# Side-chain replacements in a nanobody against Tubby C 2

This site on the bacterial protein Tubby C 2 poses a mixed chemical problem: strands bearing leucine, methionine and aromatic side chains lie beside loops rich in aspartate and asparagine. A binder must cover the nonpolar surface while offering partners to any polar groups it shields from water.

All structures and outcomes here are computed rather than measured, with each effect judged by comparing predicted interfaces.

Target sequence: MELQLVGNGTKYTVEDKNGKLLYTIKKKSFSSRYNLMDTSNYNLYTLVQTGDSKRPTFTIILNDNVFMTMECTSLFLDPTIKVKNKQMRFDLASKDRKNFEIILDGKHVGEIQTLMGVTGELQYHIEIENTAFDDYIPLFALAIDKAFGEMNKS

Starting nanobody sequence: QLQLVESGGGLVQAGGSLRLSCTASGFSHFMGWFRQGPGKEREFVASIKAPFDIIYYADSVKGRFTISRDNAKNTLYLQMNSLKSEDTAVYYCATPEEMYYTHRDPKYYDYWGKGTRVTVSS

The two are predicted to dock like this:
């Protein structure tokens, strides 16, 4: 499964490798909440940013309940975002804040790469095994953008 | 080729309950319920996705309907409580052939049952 996340910080699109739109993400005005929606504008998940800029944390909400939590353990040396619930543990691990390995329960299942667009906007390429993919995976790239995106724009 | 057979439809008074079943001829990663009311287009009701049984509901049924599955029997269920006249419809079980992401649009579903009719009297 290959996906591309493109956006401006408040509105994002998620397309497959053929350019087919799969999801949209919209920030709710004056909030730290981002709605992940399907192409029929149904809200699938909500990402809420809850930490400060030194240790950003995020919560993924499904059906009005906490589905997963995300915690940055480091922003500079071996940056890692730990993503978990009772059933799953993902690590998004990097050495350069631009290229992240997706690790599920200790197994490498994919990557997220930070790319620079022609006008200087950041984009995120997601590659993940089909058996590890689900609708919340694009929110991993959004969390990377919120935790590291400003550092990577220079 | 996956085959889907719905059952459990019938006539019920408003406020009542029904349980629909859908038996599949094989395992499907993603299964959903749709419905089509008189003179209306087919609309999404609920879906469930393996392996973690991630569930999605249409807003119109959230809190009243419960989707579940029995993987040993390849059977999908829809428990419908607090039924209203607007729940009157033909209910369909459906699954996509190779969709790994969630969709509400019926055109992305490849296999459909024949449907089971639910009538809610006032």
């Amino acid at each position: 499964m290959e996906l591309q996340l493109v956006g401006n910080g408040t509105k994002y699109t998620v397309e497959d490798k053929n350019g087919k739109l799969l999801y949209t993400i919209k920030k709710k005005s004056f909030s730290s909440r981002y709605n992940l929606m399907d192409t029929s504008n149904y809200n699938l998940y909500t990402l809420v940013q809850t930490g400060d800029s030194k240790r950003p944390t995020f919560t993924i909400i499904l059906n009005d309940n906490v589905f997963m939590t995300m915690e940055c353990t480091s922003l500079f040396l071996d940056p890692t975002i730990k993503v978990k619930n009772k059933q799953m543990r993902f690590d998004l691990a990097s050495k350069d804040r631009k290229n992240f390995e997706i690790i599920l329960d200790g197994k490498h299942v994919g990557e997220i790469q930070t790319l620079m667009g022609v006008t200087g906007e950041l984009q995120y390429h997601i590659e993940i095994e089909n058996t590890a993919f689900d609708d919340y995976i694009p929110l991993f790239a959004l969390a990377i953008d919120k935790a590291f995106g400003e550092m990577n724009k220079s | 080729q996956l085959q889907l057979v719905e059952s459990g439809g019938g006539l019920v008074q408003a406020g009542g309950s029904l349980r629909l079943s859908c038996t599949a001829s094989g395992f499907s990663h993603f299964m959903g319920w749709f419905r089509q009311g008189p003179g209306k287009e087919r609309e999404f009701v609920a879906s469930i996705k393996a392996p973690f049984d991630i569930i999605y509901y249409a807003d119109s049924v959230k809190g009243r309907f419960t989707i579940s599955r029995d993987n040993a029997k390849n059977t999908l269920y829809l428990q419908m409580n607090s039924l209203k006249s607007e729940d009157t419809a033909v209910y369909y079980c459906a699954t996509p052939e190779e969709m790994y992401y969630t969709h509400r649009d019926p055109k992305y579903y490849d296999y459909w049952g024949k449907g089971t009719r639910v009538t809610v009297s006032s």

Numbering is sequential along each chain and follows no antibody scheme. Each round makes one replacement in the incumbent, the best design so far, which gives way only to a better predicted binder.

## Round 1. Isoleucine 54 to leucine

Binder Ile54 rests against target Phe67. With its isomer leucine, predicted affinity falls. The variant has no reliable pose, but moving the branch one carbon outward may spoil the fit against the ring.

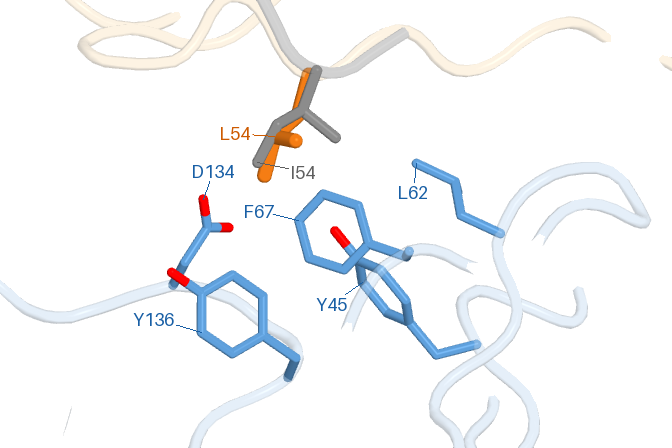
Isoleucine 54 (gray) to leucine (orange), with target residues including Tyr45, Leu62 and Phe67 in blue. Here and below, any dashes link polar atoms that lie close in one sampled model; a bond that most other predictions lack is treated as absent in the text.

## Round 2. Tyrosine 108 to glutamate

Binder Tyr108 only grazes target Lys20. Glutamate here is predicted to be deleterious. Although a carboxylate could pair with lysine, no dependable pose emerges, and so faint an original contact does not explain the loss.

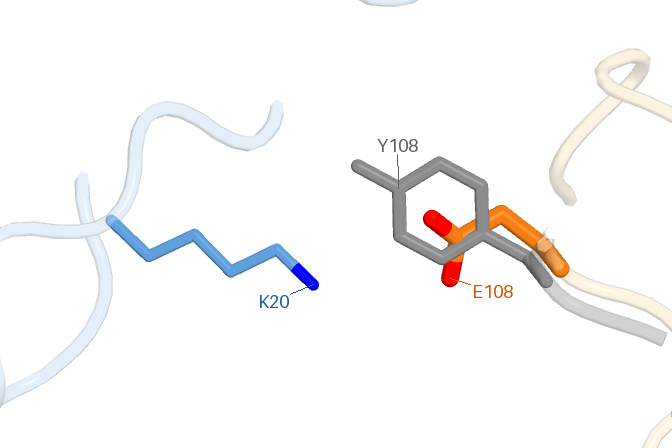
Tyrosine 108 to glutamate, beside target Lys20.

## Round 3. Tyrosine 101 to alanine

Binder Tyr101 lies against target Met1 and Leu22. Trimming it to alanine gives a poorer predicted binder. The pose becomes uncertain, probably because a methyl group cannot cover the nonpolar surface that the ring does.

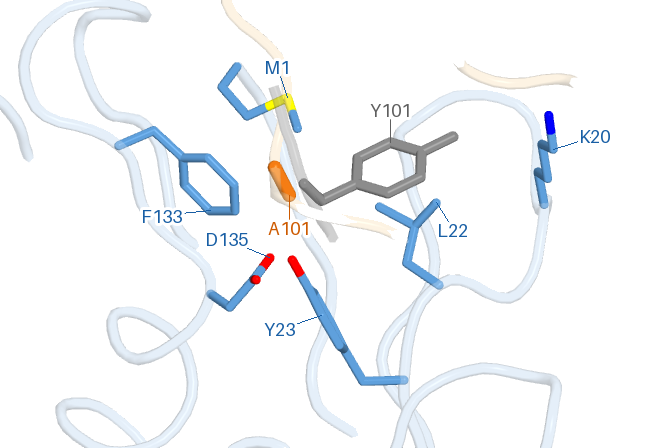
Tyrosine 101 to alanine, near target Met1, Leu22, Tyr23 and Phe133.

## Round 4. Lysine 49 to tyrosine

Binder Lys49 forms a salt bridge with target Asp134. Predicted affinity is far lower with tyrosine. The nanobody cannot be placed with confidence, which suggests that a neutral ring is no substitute for a positive charge beside this acidic loop.

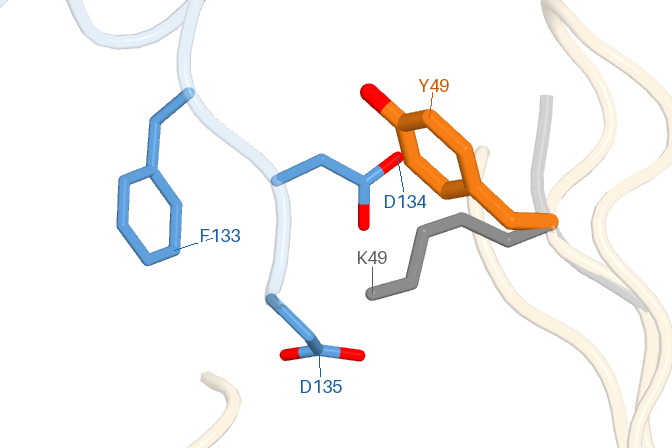
Lysine 49 to tyrosine, laid onto the incumbent's pose, with target Phe133, Asp134 and Asp135.

## Round 5. Isoleucine 55 to threonine

Binder Ile55 hydrogen-bonds through its backbone to target Asn63. With threonine, predicted affinity rises, and the variant becomes the incumbent. The backbone bond persists, while elsewhere binder His103 settles against target Asp38. Threonine keeps the β-branched shape and may suit the polar surroundings better, though it adds no contact itself.

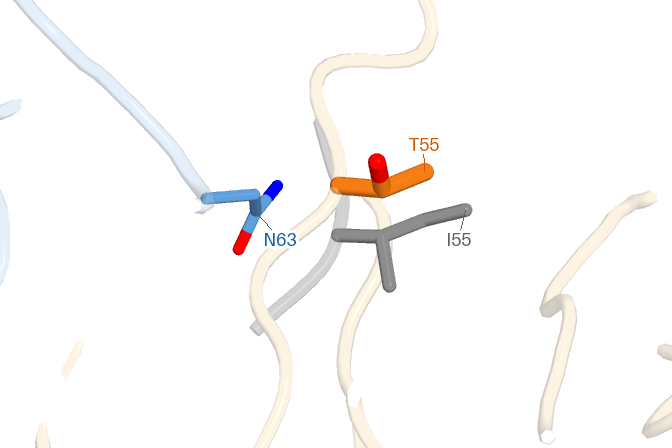
Isoleucine 55 to threonine, beside target Asn63.

## Round 6. Lysine 49 to glutamate

In the new incumbent, binder Lys49 pairs with target Asp134 and Asp135. Reversing its charge is predicted to be strongly deleterious. No reliable pose remains. As with tyrosine, loss of the positive charge is the likely cause, perhaps compounded here by repulsion between carboxylates.

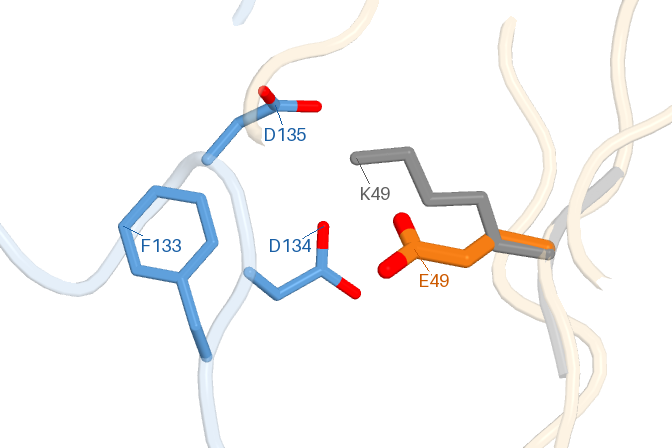
Lysine 49 to glutamate, laid onto the incumbent's pose, with target Phe133, Asp134 and Asp135.

## Round 7. Phenylalanine 52 to aspartate

Binder Phe52 leans on target Gln87 and Met88, and its backbone hydrogen-bonds to that glutamine. Aspartate makes a much poorer predicted binder. Its placement is unresolved, but a small, charged group presumably cannot reproduce the packing of a ring against methionine.

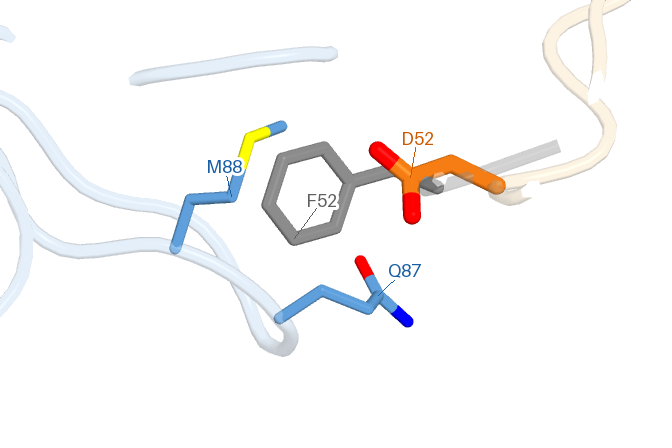
Phenylalanine 52 to aspartate, with target Gln87 and Met88.

## Round 8. Isoleucine 54 to leucine

With Thr55 beside it, binder Ile54 still contacts target Phe67. On replacement by leucine, predicted affinity falls steeply. Again no trustworthy pose results, suggesting that the preference for isoleucine's shape survives the neighboring change.

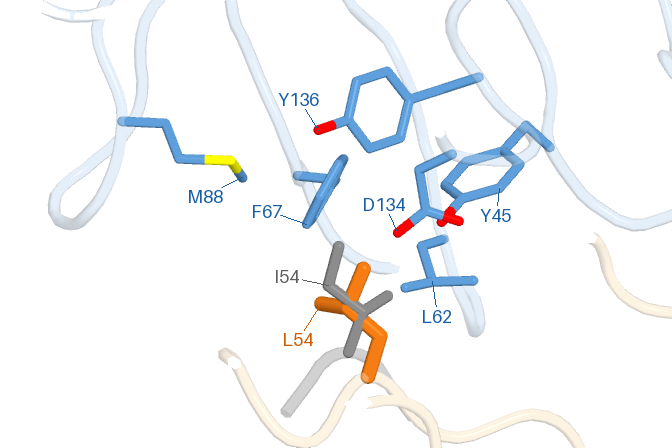
Isoleucine 54 to leucine, near target Tyr45, Leu62, Phe67 and Met88.

## Round 9. Histidine 29 to aspartate

Binder His29 makes no consistent contact with the target. Aspartate is predicted to be beneficial and joins Thr55 in the incumbent. It has no stable partner on the target either, so the contacts leave the gain unexplained.

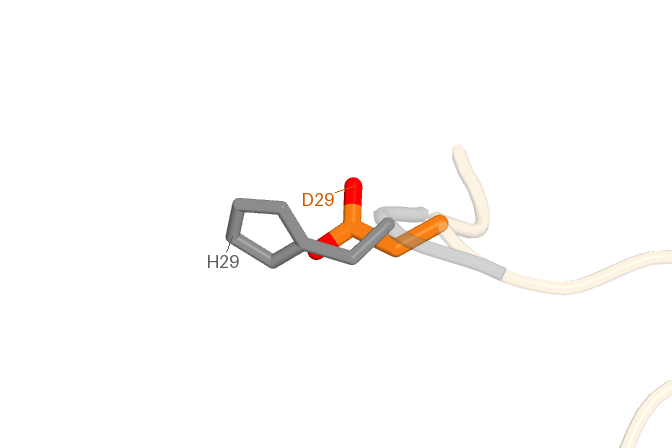
Histidine 29 to aspartate, with no target residue close enough to draw.

## Round 10. Tyrosine 100 to valine

Binder Tyr100, which meets target Met1 and Asn130 in the starting design, now merely brushes target Phe133. Predicted affinity is much lower with valine. The variant lacks a well-defined pose. The ring may help shape its own binding loop, since its light contact hardly accounts for so large an effect.

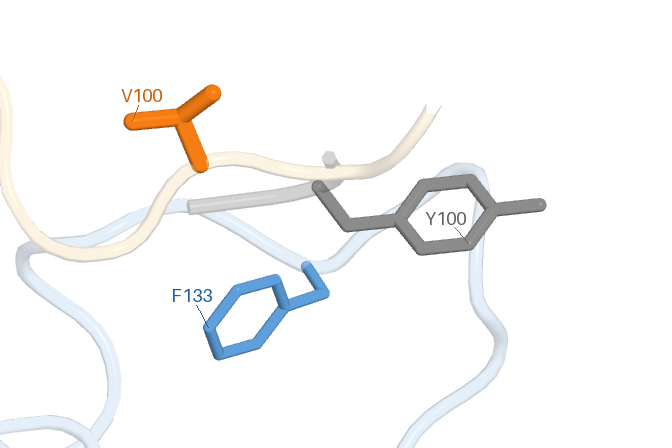
Tyrosine 100 to valine, laid onto the incumbent's pose, with target Phe133.

## Round 11. Aspartate 105 to glutamate

Binder Asp105 hydrogen-bonds to target Ser40. When it is lengthened to glutamate, predicted affinity falls. Glutamate keeps the bond and adds packing against the serine. Elsewhere, binder Tyr56 gains a hydrogen bond to target Asp134 but leaves target Leu44, and binder Lys49 loses its salt bridge to target Asp135. The extra methylene may nudge the wider interface out of register.

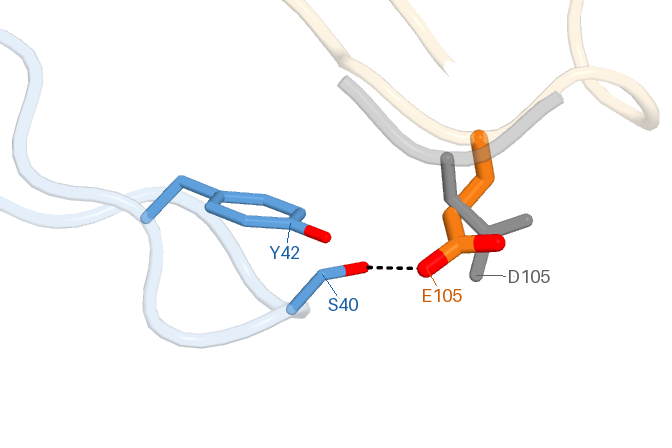
Aspartate 105 to glutamate, with target Ser40 and Tyr42.

## Round 12. Tyrosine 101 to serine

Binder Tyr101 now sits against target Leu22 and Tyr23 and hydrogen-bonds to target Lys20. Serine is predicted to be highly deleterious. No pose is convincing. Serine retains a hydroxyl but, like alanine, lacks the ring, so aromatic bulk and reach appear to matter.

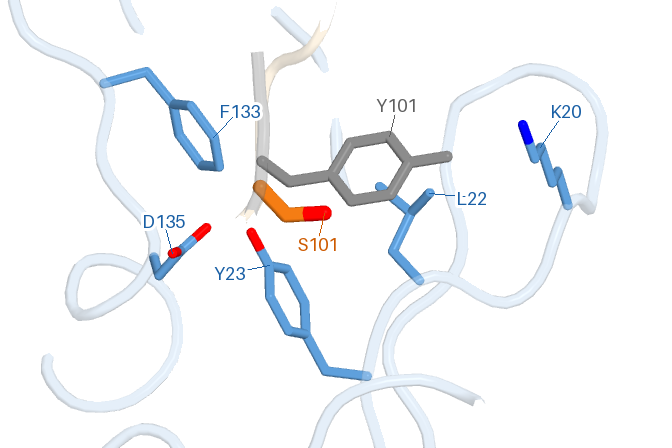
Tyrosine 101 to serine, near target Lys20, Leu22 and Tyr23.

## Round 13. Isoleucine 54 to arginine

Binder Ile54 remains against target Phe67. The arginine variant is a far poorer predicted binder. Arginine itself is well connected, touching target Leu62 and Phe67, hydrogen-bonding to target Tyr45 and forming a salt bridge with target Asp134. However, binder Tyr56 loses its hydrogen bond to target Asp135, and binder Tyr57 and Lys62 lose contacts with target Asn63. Accommodating the long, charged side chain seems to cost more than its new contacts return.

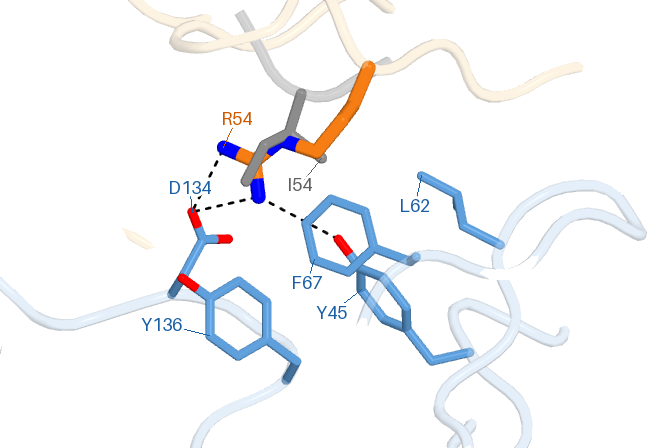
Isoleucine 54 to arginine, near target Tyr45, Leu62, Phe67 and Asp134.

## Round 14. Isoleucine 54 to leucine

Leucine now replaces binder Ile54, the partner of target Phe67, in a design carrying both Asp29 and Thr55. Predicted affinity is far lower. Leucine still reaches the ring, but binder Tyr57 and Lys62 lose contacts with target Asn63, as they do with arginine. Isoleucine's β-branched shape may hold this stretch of the nanobody in place.

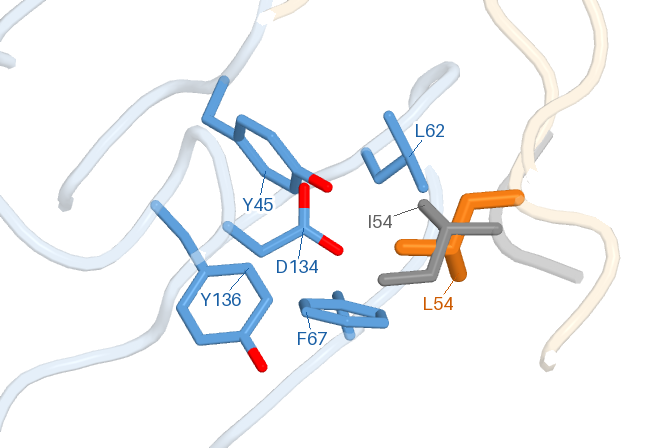
Isoleucine 54 to leucine, near target Tyr45, Leu62 and Phe67.

## Round 15. Histidine 103 to arginine

Binder His103 rests on target Asp38 and hydrogen-bonds to the backbone and side chain of target Thr39. With arginine, predicted affinity rises sharply, and the replacement is kept. Arginine bonds instead to the backbone of target Leu22. Binder Tyr101 gains packing against target Phe133 while losing its bond to target Lys20, and binder Tyr56 leaves target Leu44. The longer side chain plausibly anchors the loop to a carbonyl beyond histidine's reach.

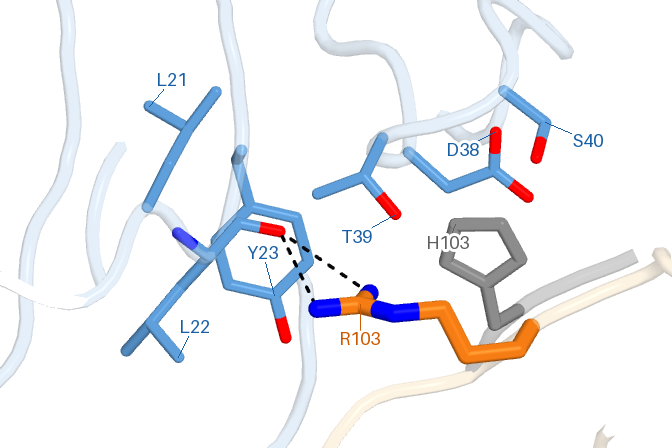
Histidine 103 to arginine, near target Leu22, Tyr23, Asp38 and Thr39.

## The best design and what the predictions favor

The best design combines histidine 29 to aspartate, isoleucine 55 to threonine and histidine 103 to arginine. It is a far better predicted binder than the start, and its interface is modelled with confidence.

Final nanobody sequence: QLQLVESGGGLVQAGGSLRLSCTASGFSDFMGWFRQGPGKEREFVASIKAPFDITYYADSVKGRFTISRDNAKNTLYLQMNSLKSEDTAVYYCATPEEMYYTRRDPKYYDYWGKGTRVTVSS

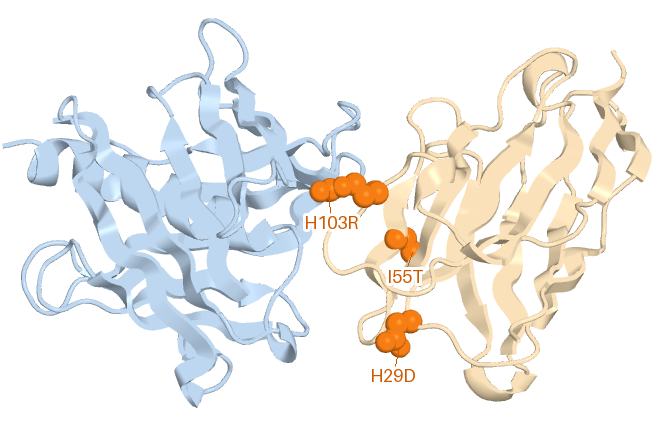
The final complex, with the target pale blue, the binder pale orange and side chains that differ from the start as orange spheres.

Over the nonpolar surface, the predictions favor aromatic rings and closely fitting shapes. Binder Phe52 covers target Gln87 and Met88, binder Ile54 meets target Phe67, binder Tyr100 lies on target Met1, and binder Tyr101 spans target Leu22, Tyr23 and Phe133.

For the polar groups, they favor a positive charge at binder position 49 facing target Asp134 and Asp135, and a long hydrogen-bond donor at 103 reaching the backbone of target Leu22. Threonine at 55 and aspartate at 29 and 105 are also preferred, for less evident reasons. Binder Tyr56, Tyr57, Lys62, Thr102 and Arg104 complete the interface but are untested.

The predictions disfavor removing or reversing the binder's charge at 49, exchanging its rings at 52, 100, 101 or 108 for small or acidic side chains, and placing leucine or arginine at 54. They also caution against replacements such as arginine at 54 or glutamate at 105, whose added local contacts come with losses elsewhere and lower predicted affinity.